The site on the esterase OVCA2-like protein of Mesangiospermae posed a problem of mixed chemistry. Its strands and helices presented aliphatic and aromatic side chains, while its loops carried charges and backbone polar groups. A binder had to shield the former from water without leaving the latter buried and unpaired. All structures and binding outcomes described here came from computation and would have to be confirmed by experiment.

Target sequence, possibly a single domain: DFFIFFSFLDTCQDFTEYTNFEECLEYIEDYMLNHGPFDGFLGFSQGAFLSAAFPGMQKEGVALRKVPKIKFVIIISGGKFGGFKFGKPTLAANAFSSPIHCPSLHLIGETDFLKAEGIALLESFVEPVVIHHPRGHTVPRLG

Starting 65-residue minibinder: MEYRVEFPDYIIVFDDDEGTLRIYDPNGNLLVPVEFDDDDDDDDVRIRVYDDPDSDRRPLLVLAF

Folding the sequences together gives this model.
């Protein structure tokens, strides 16, 4: 098993710390180089925040510089870094500064505590596909 | 309710009653994932790879954390 850890519950007031964010980006890129090519990302929760940021970060040249352009993202219970009490990693600071043209599917749970964050995220994407579902903060069964 | 979403080269089907998400190629073949492990018992984030080792296709990298 290969693990990259974000510390969500370091008890710093008001935000999640991203003490290994750059290492996480490098790990993901290295994995994609060694086992790819991959066409897209599916992200859940914190992984959804990251997956939503990747197209903008790749376009800016601050992450995923060595892998092919991301062709689509599936965002499950997502949001923007820096919104709703979440931290904003330095390398993601401009991820949402321009409209994101990457095709996107967003699953937003009607009882999810991140519902408002997921809705706010849609404004950063061009022509996002949005599904509102009756469940909460959960990942659907794949396959 | 079942939703069908068409991207270039992929068809995504979400069933909100069953809580299932399926990914197909344009010919209707289901792309078989590596099993998703959701039994992590702490706050640490894990990266999971959604991959079909029996296929030339690598549709998705799954980041579930």
């Amino acid at each position: 098993d290969f693990f990259i850890f974000f510390s969500f519950l370091d008890t710093c007031q008001d935000f999640t710390e991203y003490t290994n964010f750059e290492e996480c980006l490098e790990y993901i890129e290295d994995y994609m180089l060694n086992h790819g090519p991959f066409d897209g990302f599916l992200g859940f929760s914190q992984g959804a925040f990251l997956s939503a940021a990747f197209p903008g970060m790749q376009k800016e040249g601050v992450a995923l510089r060595k892998v092919p352009k991301i062709k689509f993202v599936i965002i499950i219970s997502g949001g923007k870094f820096g919104g709703f009490k979440f931290g904003k990693p330095t390398l993601a600071a401009n991820a949402f500064s321009s409209p994101i043209h990457c095709p996107s599917l967003h699953l937003i749970g009607e009882t999810d505590f991140l519902k408002a964050e997921g809705i706010a995220l849609l404004e950063s994407f061009v022509e996002p596909v949005v599904i509102h579902h009756p469940r909460g903060h959960t990942v659907p069964r794949l396959g | 309710m079942e939703y069908r979403v068409e991207f270039p080269d992929y068809i995504i089907v979400f069933d909100d009653d069953e809580g299932t998400l399926r990914i197909y190629d344009p010919n209707g073949n289901l792309l078989v994932p590596v099993e998703f492990d959701d039994d992590d018992d702490d706050d640490d984030v894990r990266i999971r790879v959604y991959d079909d080792p029996d296929s030339d296709r690598r549709p998705l990298l799954v980041l579930a954390f």

Each variant was made from the running best and compared with it.

## Variant 1

Y10F+D37E+D51Y was a far better predicted binder than the start and became the running best. Binder Tyr10, on strand 2, had hydrogen-bonded to target Asp39. Phe10 gave up that bond but still lay against target Asp39 and Phe72, and added Lys71. Binder Glu37 only grazed the target, and Tyr51 made no lasting contact. The pose shifted, pairing the backbone of binder Asp16 and Asp17 with target Leu142 and Gly143, so the gain may have reflected the new fit as a whole.

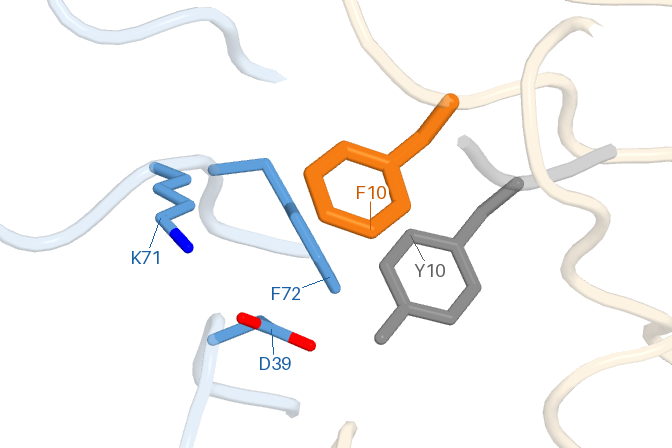
Y10F is shown with the old side chain in gray, the new one in orange, and target Asp39, Lys71 and Phe72 in blue. These views use one predicted model apiece and draw its polar contacts as dashes; a bond that most other predictions lack is treated as absent in the text.

## Variant 2

D38Y+R46D+Y51W was predicted to impair binding greatly. Binder loop residue Asp38 had formed a salt bridge with target Arg135, which neutral Tyr38 exchanged for hydrogen bonds to the backbone of target Val139 and Pro140. Binder Trp51 reached target Asp1 and Phe2, while position 46 stayed unengaged. These gains apparently did not offset losing the ion pair and the contacts of binder Phe36 with target Pro140 and Arg141.

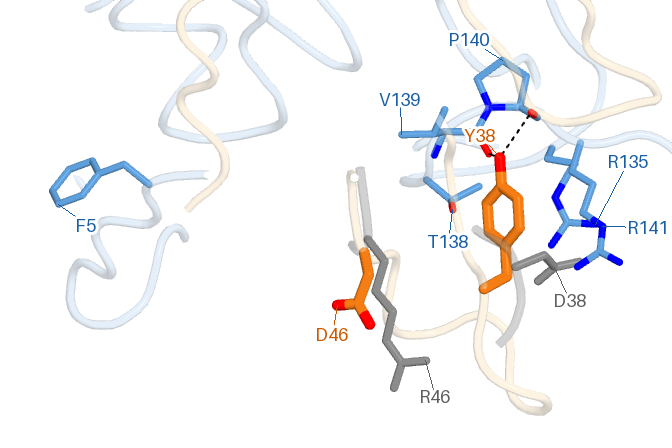
D38Y and R46D are shown with target Phe5, Arg135, Val139, Pro140 and Arg141.

## Variant 3

I12M+F14W+I23V scored far below the running best. Shortening binder Ile23 on strand 3 removed its contact with target Phe72, although binder Met12 now reached that ring. The larger Trp14 met the same target residues as before: Leu107, Ile131 and Pro140. Binder Val49 and Phe65 lost backbone bonds to the target, suggesting that repacking here disturbed distant parts of the interface.

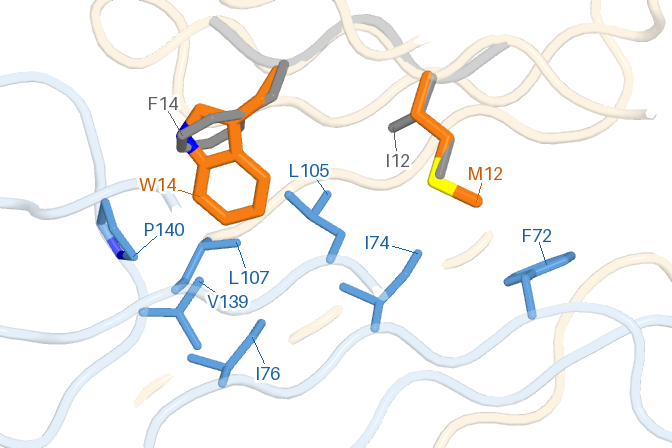
F14W and I12M are shown with target Phe72, Ile74, Leu107 and Pro140.

## Variant 4

V5I+L60I was predicted to be beneficial and was carried forward. On binder strand 1, Ile5 covered target Leu105 and Val129 as valine had. On strand 6, Ile60 retained target Leu42 and Phe72 and traded Phe41 for Gly40. Binder Ile47 also gained target Leu42. A closer hydrophobic fit was a plausible cause, but neither replacement was tested alone.

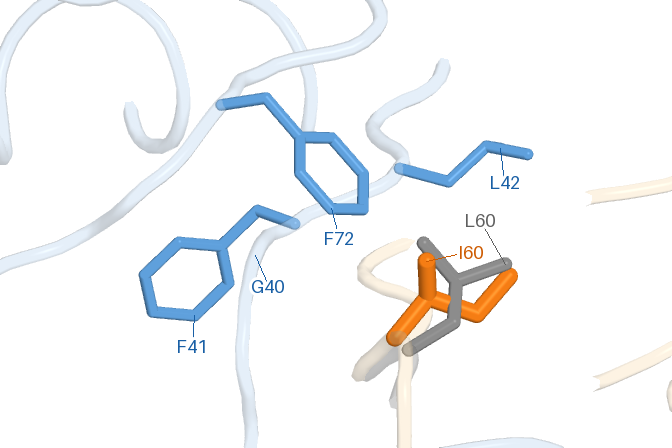
L60I is shown with target Gly40, Phe41, Leu42 and Phe72.

## Variant 5

With R57K+L61M, predicted binding was reduced. Binder Met61 preserved the packing and backbone bonds of leucine, but Lys57 did not maintain the salt bridge from its loop to target Asp39. Lysine kept the charge yet may have lacked the reach and geometry of a guanidinium group. Binder Leu63 also lost contact with target Phe54.

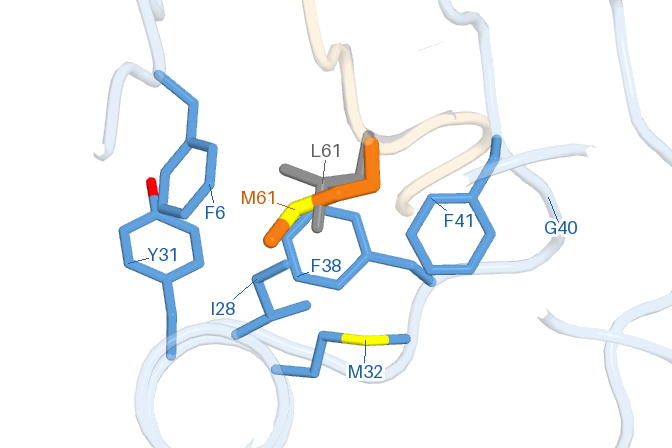
L61M is shown with target Tyr31, Met32, Phe38 and Phe41.

## Variant 6

Y3F+F14M+I47V was a much poorer predicted binder. Previously, binder Tyr3 and Phe14 had shared target Ile131, and binder Ile47 had spanned target Leu42 and Val139. The variant could not be placed reliably on the target, so its contacts were unknown. Trimming side chains on several strands at once may have removed too much complementary surface.

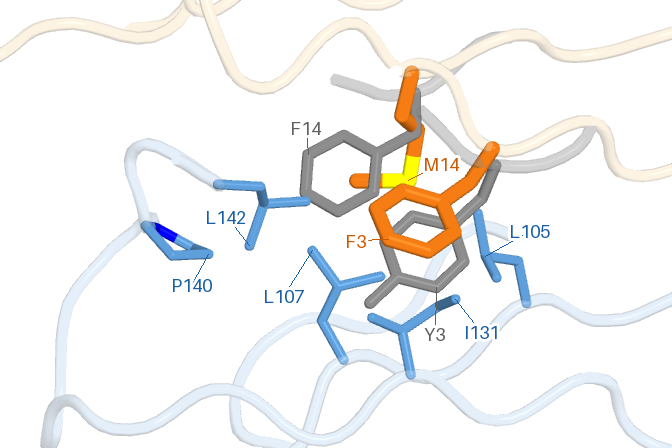
F14M and Y3F are shown with target Leu107, Ile131 and Pro140.

## Variant 7

F14M+D17E+R58Y was predicted to be strongly deleterious. Binder Met14 kept target Leu107 and reached Leu142 but left Ile131 and Pro140, perhaps because a flexible chain covered less than a flat ring. In the binder loops, Glu17 lost the backbone bond to target Gly143, and Tyr58 lost that to target Asp39 while remaining against Phe38.

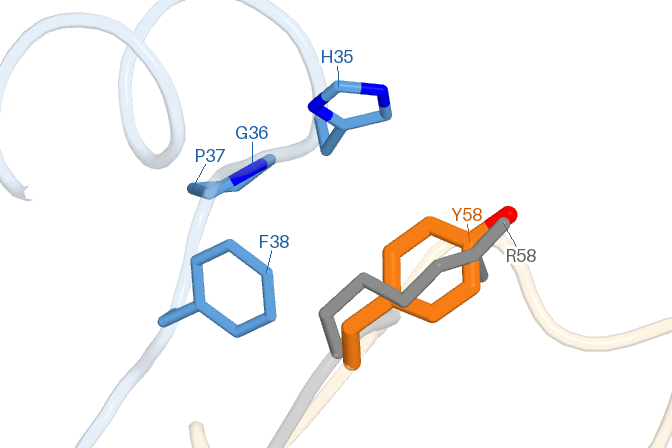
R58Y is shown with target His35, Gly36, Pro37 and Phe38.

## Variant 8

Predicted binding was sharply reduced by R58I+I60W, and no dependable model of the complex emerged. Binder Ile60 had fitted among target Gly40, Leu42 and Phe72, and binder Arg58 had rested on target Phe38. An indole may have been too bulky for the former site, although its effect could not be separated from that of R58I.

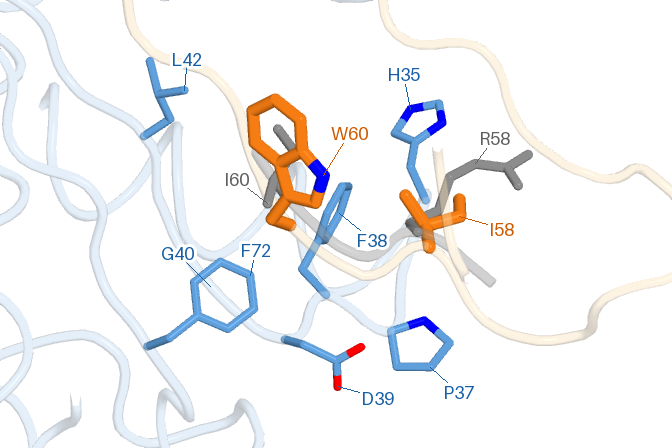
I60W and R58I are shown with target Phe38, Asp39, Gly40, Leu42 and Phe72.

## Variant 9

F14L+Y51Q+R57K scored well below the running best, by a large margin. Binder Leu14 touched target Ile131 and Leu142 but no longer Leu107 or Pro140, and binder position 51 remained peripheral. Lys57 again failed to pair with target Asp39. As in variant 7, binder Ile5 and Phe7 came away from target Leu105, suggesting that the ring at position 14 helped to seat strand 1.

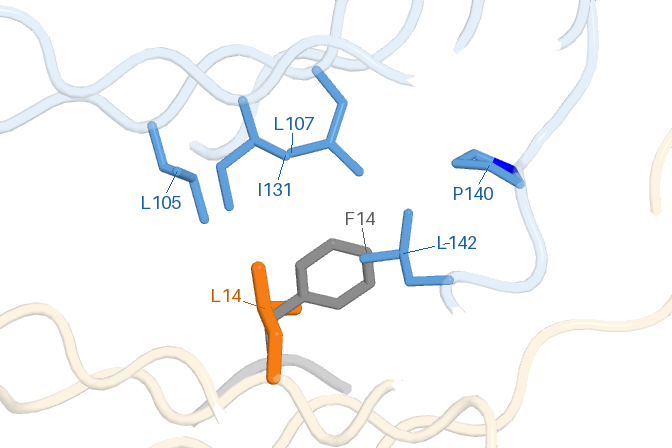
F14L is shown with target Leu105, Leu107, Ile131, Pro140 and Leu142.

## Variant 10

F14Y+D38P+D42P was predicted to improve binding and became the running best. Binder Tyr14 kept a ring against target Leu107 and Ile131 and added a hydrogen bond to the backbone of Pro140. Binder Pro38 gave up the salt bridge but nestled against target Arg135, Thr138, Val139 and Arg141, so that ion pair was dispensable here. Binder Pro42 met target Phe44 and His137, where aspartate had made no stable contact. The prolines may also have stiffened their loop, though individual contributions were unresolved.

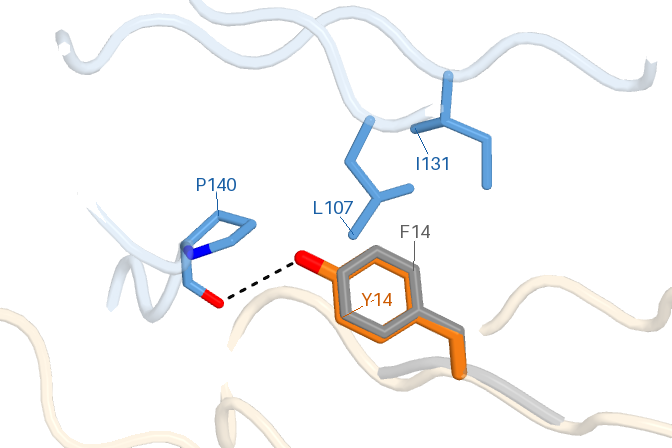
F14Y is shown with target Leu107, Ile131 and Pro140.

## Variant 11

P59F+L61Y gave a far poorer predicted binder. Binder Pro59 and Leu61 had paired with the backbone of target Asp39, Gly40 and Leu42, with the leucine lodged among target Tyr31, Met32, Phe38 and Phe41. Those interactions disappeared: binder Phe59 met target Phe72, and Tyr61 moved to target Phe5 and Leu42. The larger rings were probably incompatible with the original strand pairing.

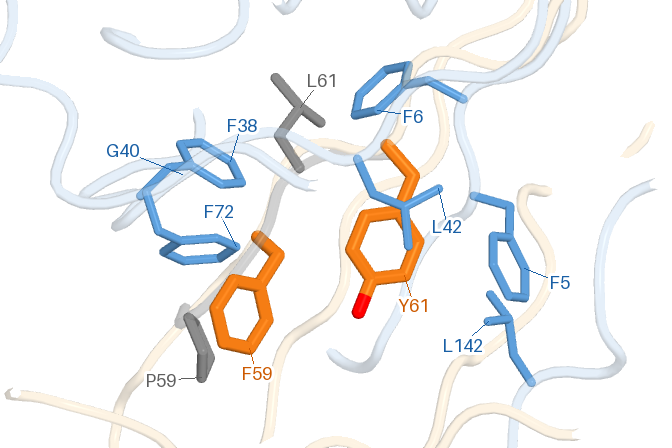
L61Y and P59F are shown with target Phe5, Phe38, Gly40, Leu42 and Phe72.

## Variant 12

G19Y+F36W+P42Q was predicted to impair binding severely. Binder Tyr19 made extensive contacts that glycine had lacked, including hydrogen bonds to target His133 and the Thr138 backbone. However, the pose changed. Binder Trp36 left target Ile76, Leu107, Val139 and Pro140 for Tyr31, and binder Gln42 left target Phe44 and His137 for Tyr27. The added bulk seemed to cost more established packing than it replaced.

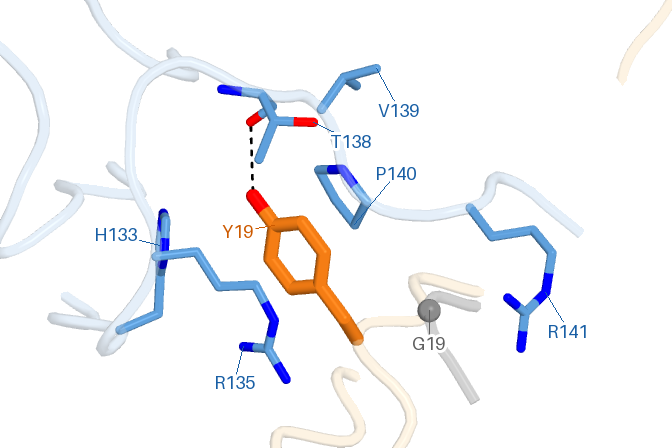
G19Y is shown with target His133, Arg135, Thr138 and Arg141.

## Variant 13

E37Y+F65L was predicted to be roughly neutral and was not retained. Binder position 37 only brushed target Val139 and Arg141 with either side chain. The terminal Phe65 had lain against target Phe5, Phe6 and Phe8 and bonded to the backbone of Gln46 and Gly47, whereas Leu65 made only light contacts. The contacts did not explain why this cost so little.

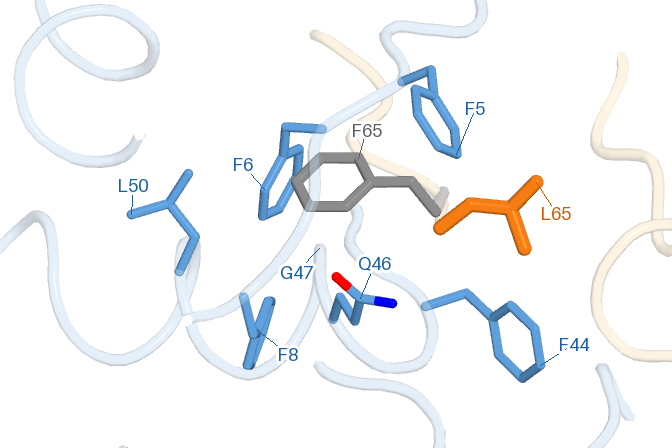
F65L is shown with target Phe5, Phe6, Phe8, Gln46 and Gly47.

## Variant 14

With F7H+I60G+F65Y, predicted binding was greatly reduced, and the binder's placement was uncertain. Binder Phe7 had covered target Phe72, Pro103, Ser104 and Leu105, and binder Ile60 had also touched target Phe72. A polar imidazole and a deleted side chain plausibly weakened this hydrophobic cluster. The effect of the added hydroxyl on binder residue 65 was unknown.

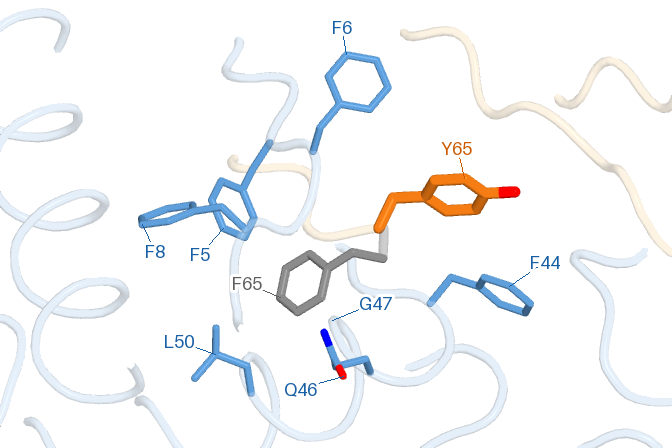
F65Y is shown with target Phe5, Phe6, Phe8, Gln46 and Gly47.

## Variant 15

R57Q+A64V scored far below the running best. Binder Ala64 had scarcely met the target, whereas Val64 contacted target Phe41 and Gly47 and bonded to the backbone of Leu42 and Phe44. Neutral binder Gln57 lost the salt bridge to target Asp39. Binder Arg58 took it over but surrendered its backbone bond to that residue and its packing against target Phe38, a rearrangement that may have outweighed the gains.

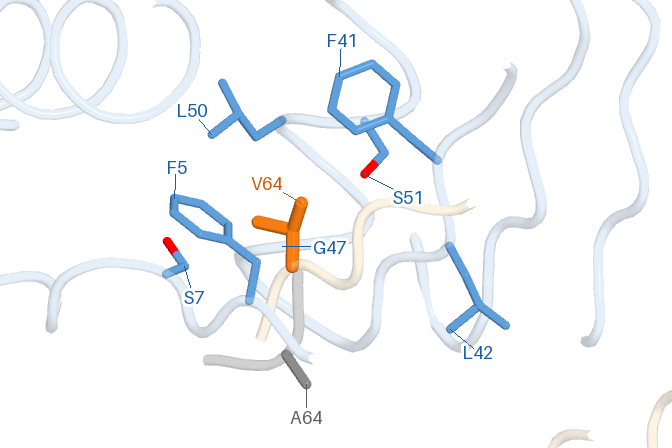
A64V is shown with target Phe41, Leu42, Gly47 and Leu50.

## Variant 16

F7I+I12F+I60N was predicted to be highly deleterious. In a shifted pose, binder Ile7 lost target Ser104 and Leu105, although binder Phe12 added target Phe72 and Leu105 to Ile74. Binder Asn60 abandoned target Gly40, Leu42 and Phe72, lying instead on Phe38 and bonding to the backbone of Asp1 and Asp39. Its amide was probably ill suited to the original nonpolar site.

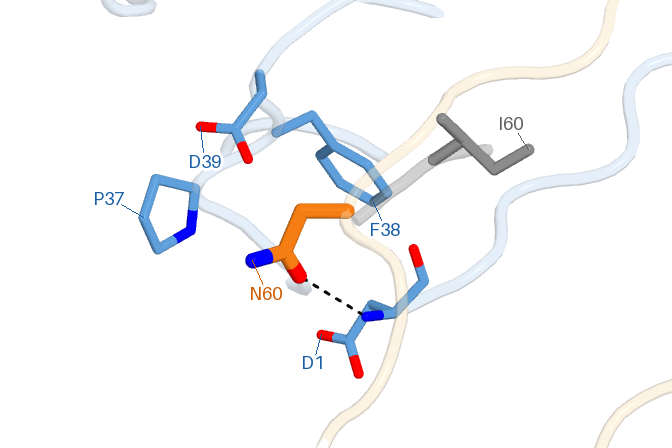
I60N is shown with target Asp1, Pro37, Phe38 and Asp39, the old binder laid onto the new pose.

## Variant 17

F7H+D17S+A64D yielded a much poorer predicted binder. Of the target patch covered by binder Phe7, His7 retained only a glancing contact with Pro103. Binder Ser17 lost the hydrogen bonds to target Gly143, while Asp64, like alanine, hardly engaged target Phe44. Binder Ile12 also left target Ile74, consistent with a loosening around strands 1 and 2.

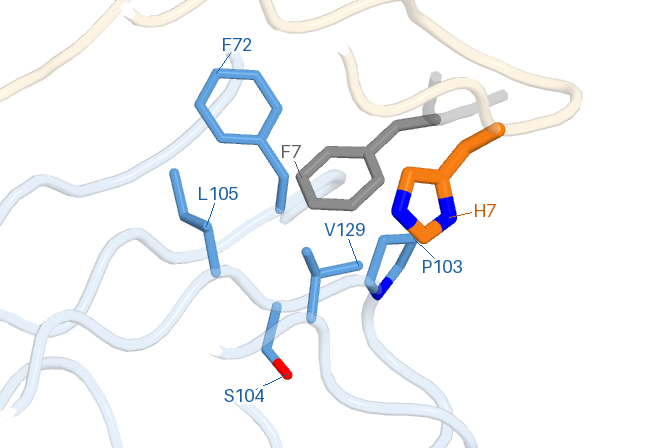
F7H is shown with target Phe72, Pro103, Ser104 and Leu105.

## Variant 18

Predicted binding was steeply reduced by I12A+P38Y+R57N. The short binder Ala12 no longer reached target Ile74, Tyr38 kept none of proline's contacts with the target loop, and Asn57 lacked the salt bridge to target Asp39. The binder shifted, possibly because separate anchoring points were removed together.

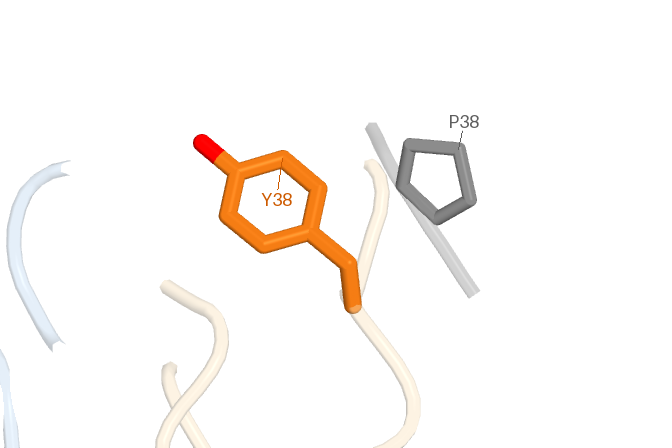
P38Y is shown with the old binder laid onto the new pose and no target residue close enough to be drawn.

## The final design and the site's preferences

The best design overall was variant 10, which carried V5I+Y10F+F14Y+D37E+D38P+D42P+D51Y+L60I. It was a far better predicted binder than the start, and its interface was modelled with confidence.

Final sequence: MEYRIEFPDFIIVYDDDEGTLRIYDPNGNLLVPVEFEPDDDPDDVRIRVYYDPDSDRRPILVLAF

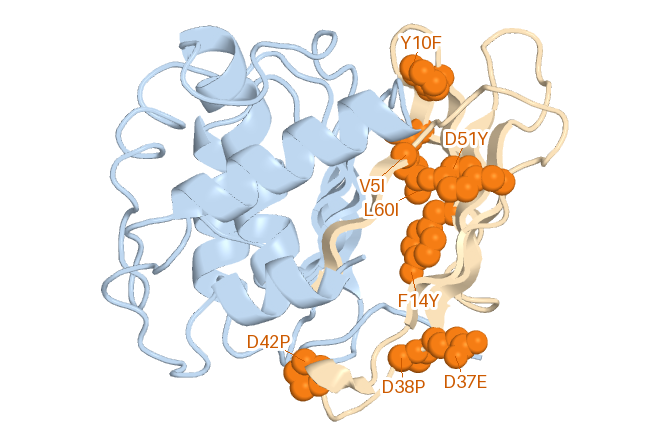
The final complex is shown with the target in pale blue, the binder in pale orange and the side chains that differ from the start as orange spheres.

Because replacements always came in groups, preferences at single positions remained inferences. The predictions favored backbone pairing of binder strand 6 and its preceding loop with the target segment from Asp39 to Gly47, supported by medium aliphatic side chains at binder Ile60, Leu61 and Leu63. They also favored hydrophobic cover from binder Ile5, Phe7, Phe10, Ile12 and Ile23 over the patch around target Phe72, Ile74 and Leu105. Near target Leu107 and Pro140, six-membered rings suited binder positions 14 and 36, with Tyr14 adding a hydrogen bond. In the binder loops, the preferred arrangement had Arg57 paired with target Asp39, Asp17 bonded to target Gly143, and prolines at 38 and 42.

The predictions disfavored variants with a bulky, polar or absent side chain at binder position 60, aromatics at 59 and 61, tryptophan or a nonaromatic residue at 14, or any tested replacement of Phe7 or Arg57. Binder positions 37 and 65 appeared more tolerant. New contacts were generally favored when they came with the hydrophobic packing and backbone pairing largely preserved.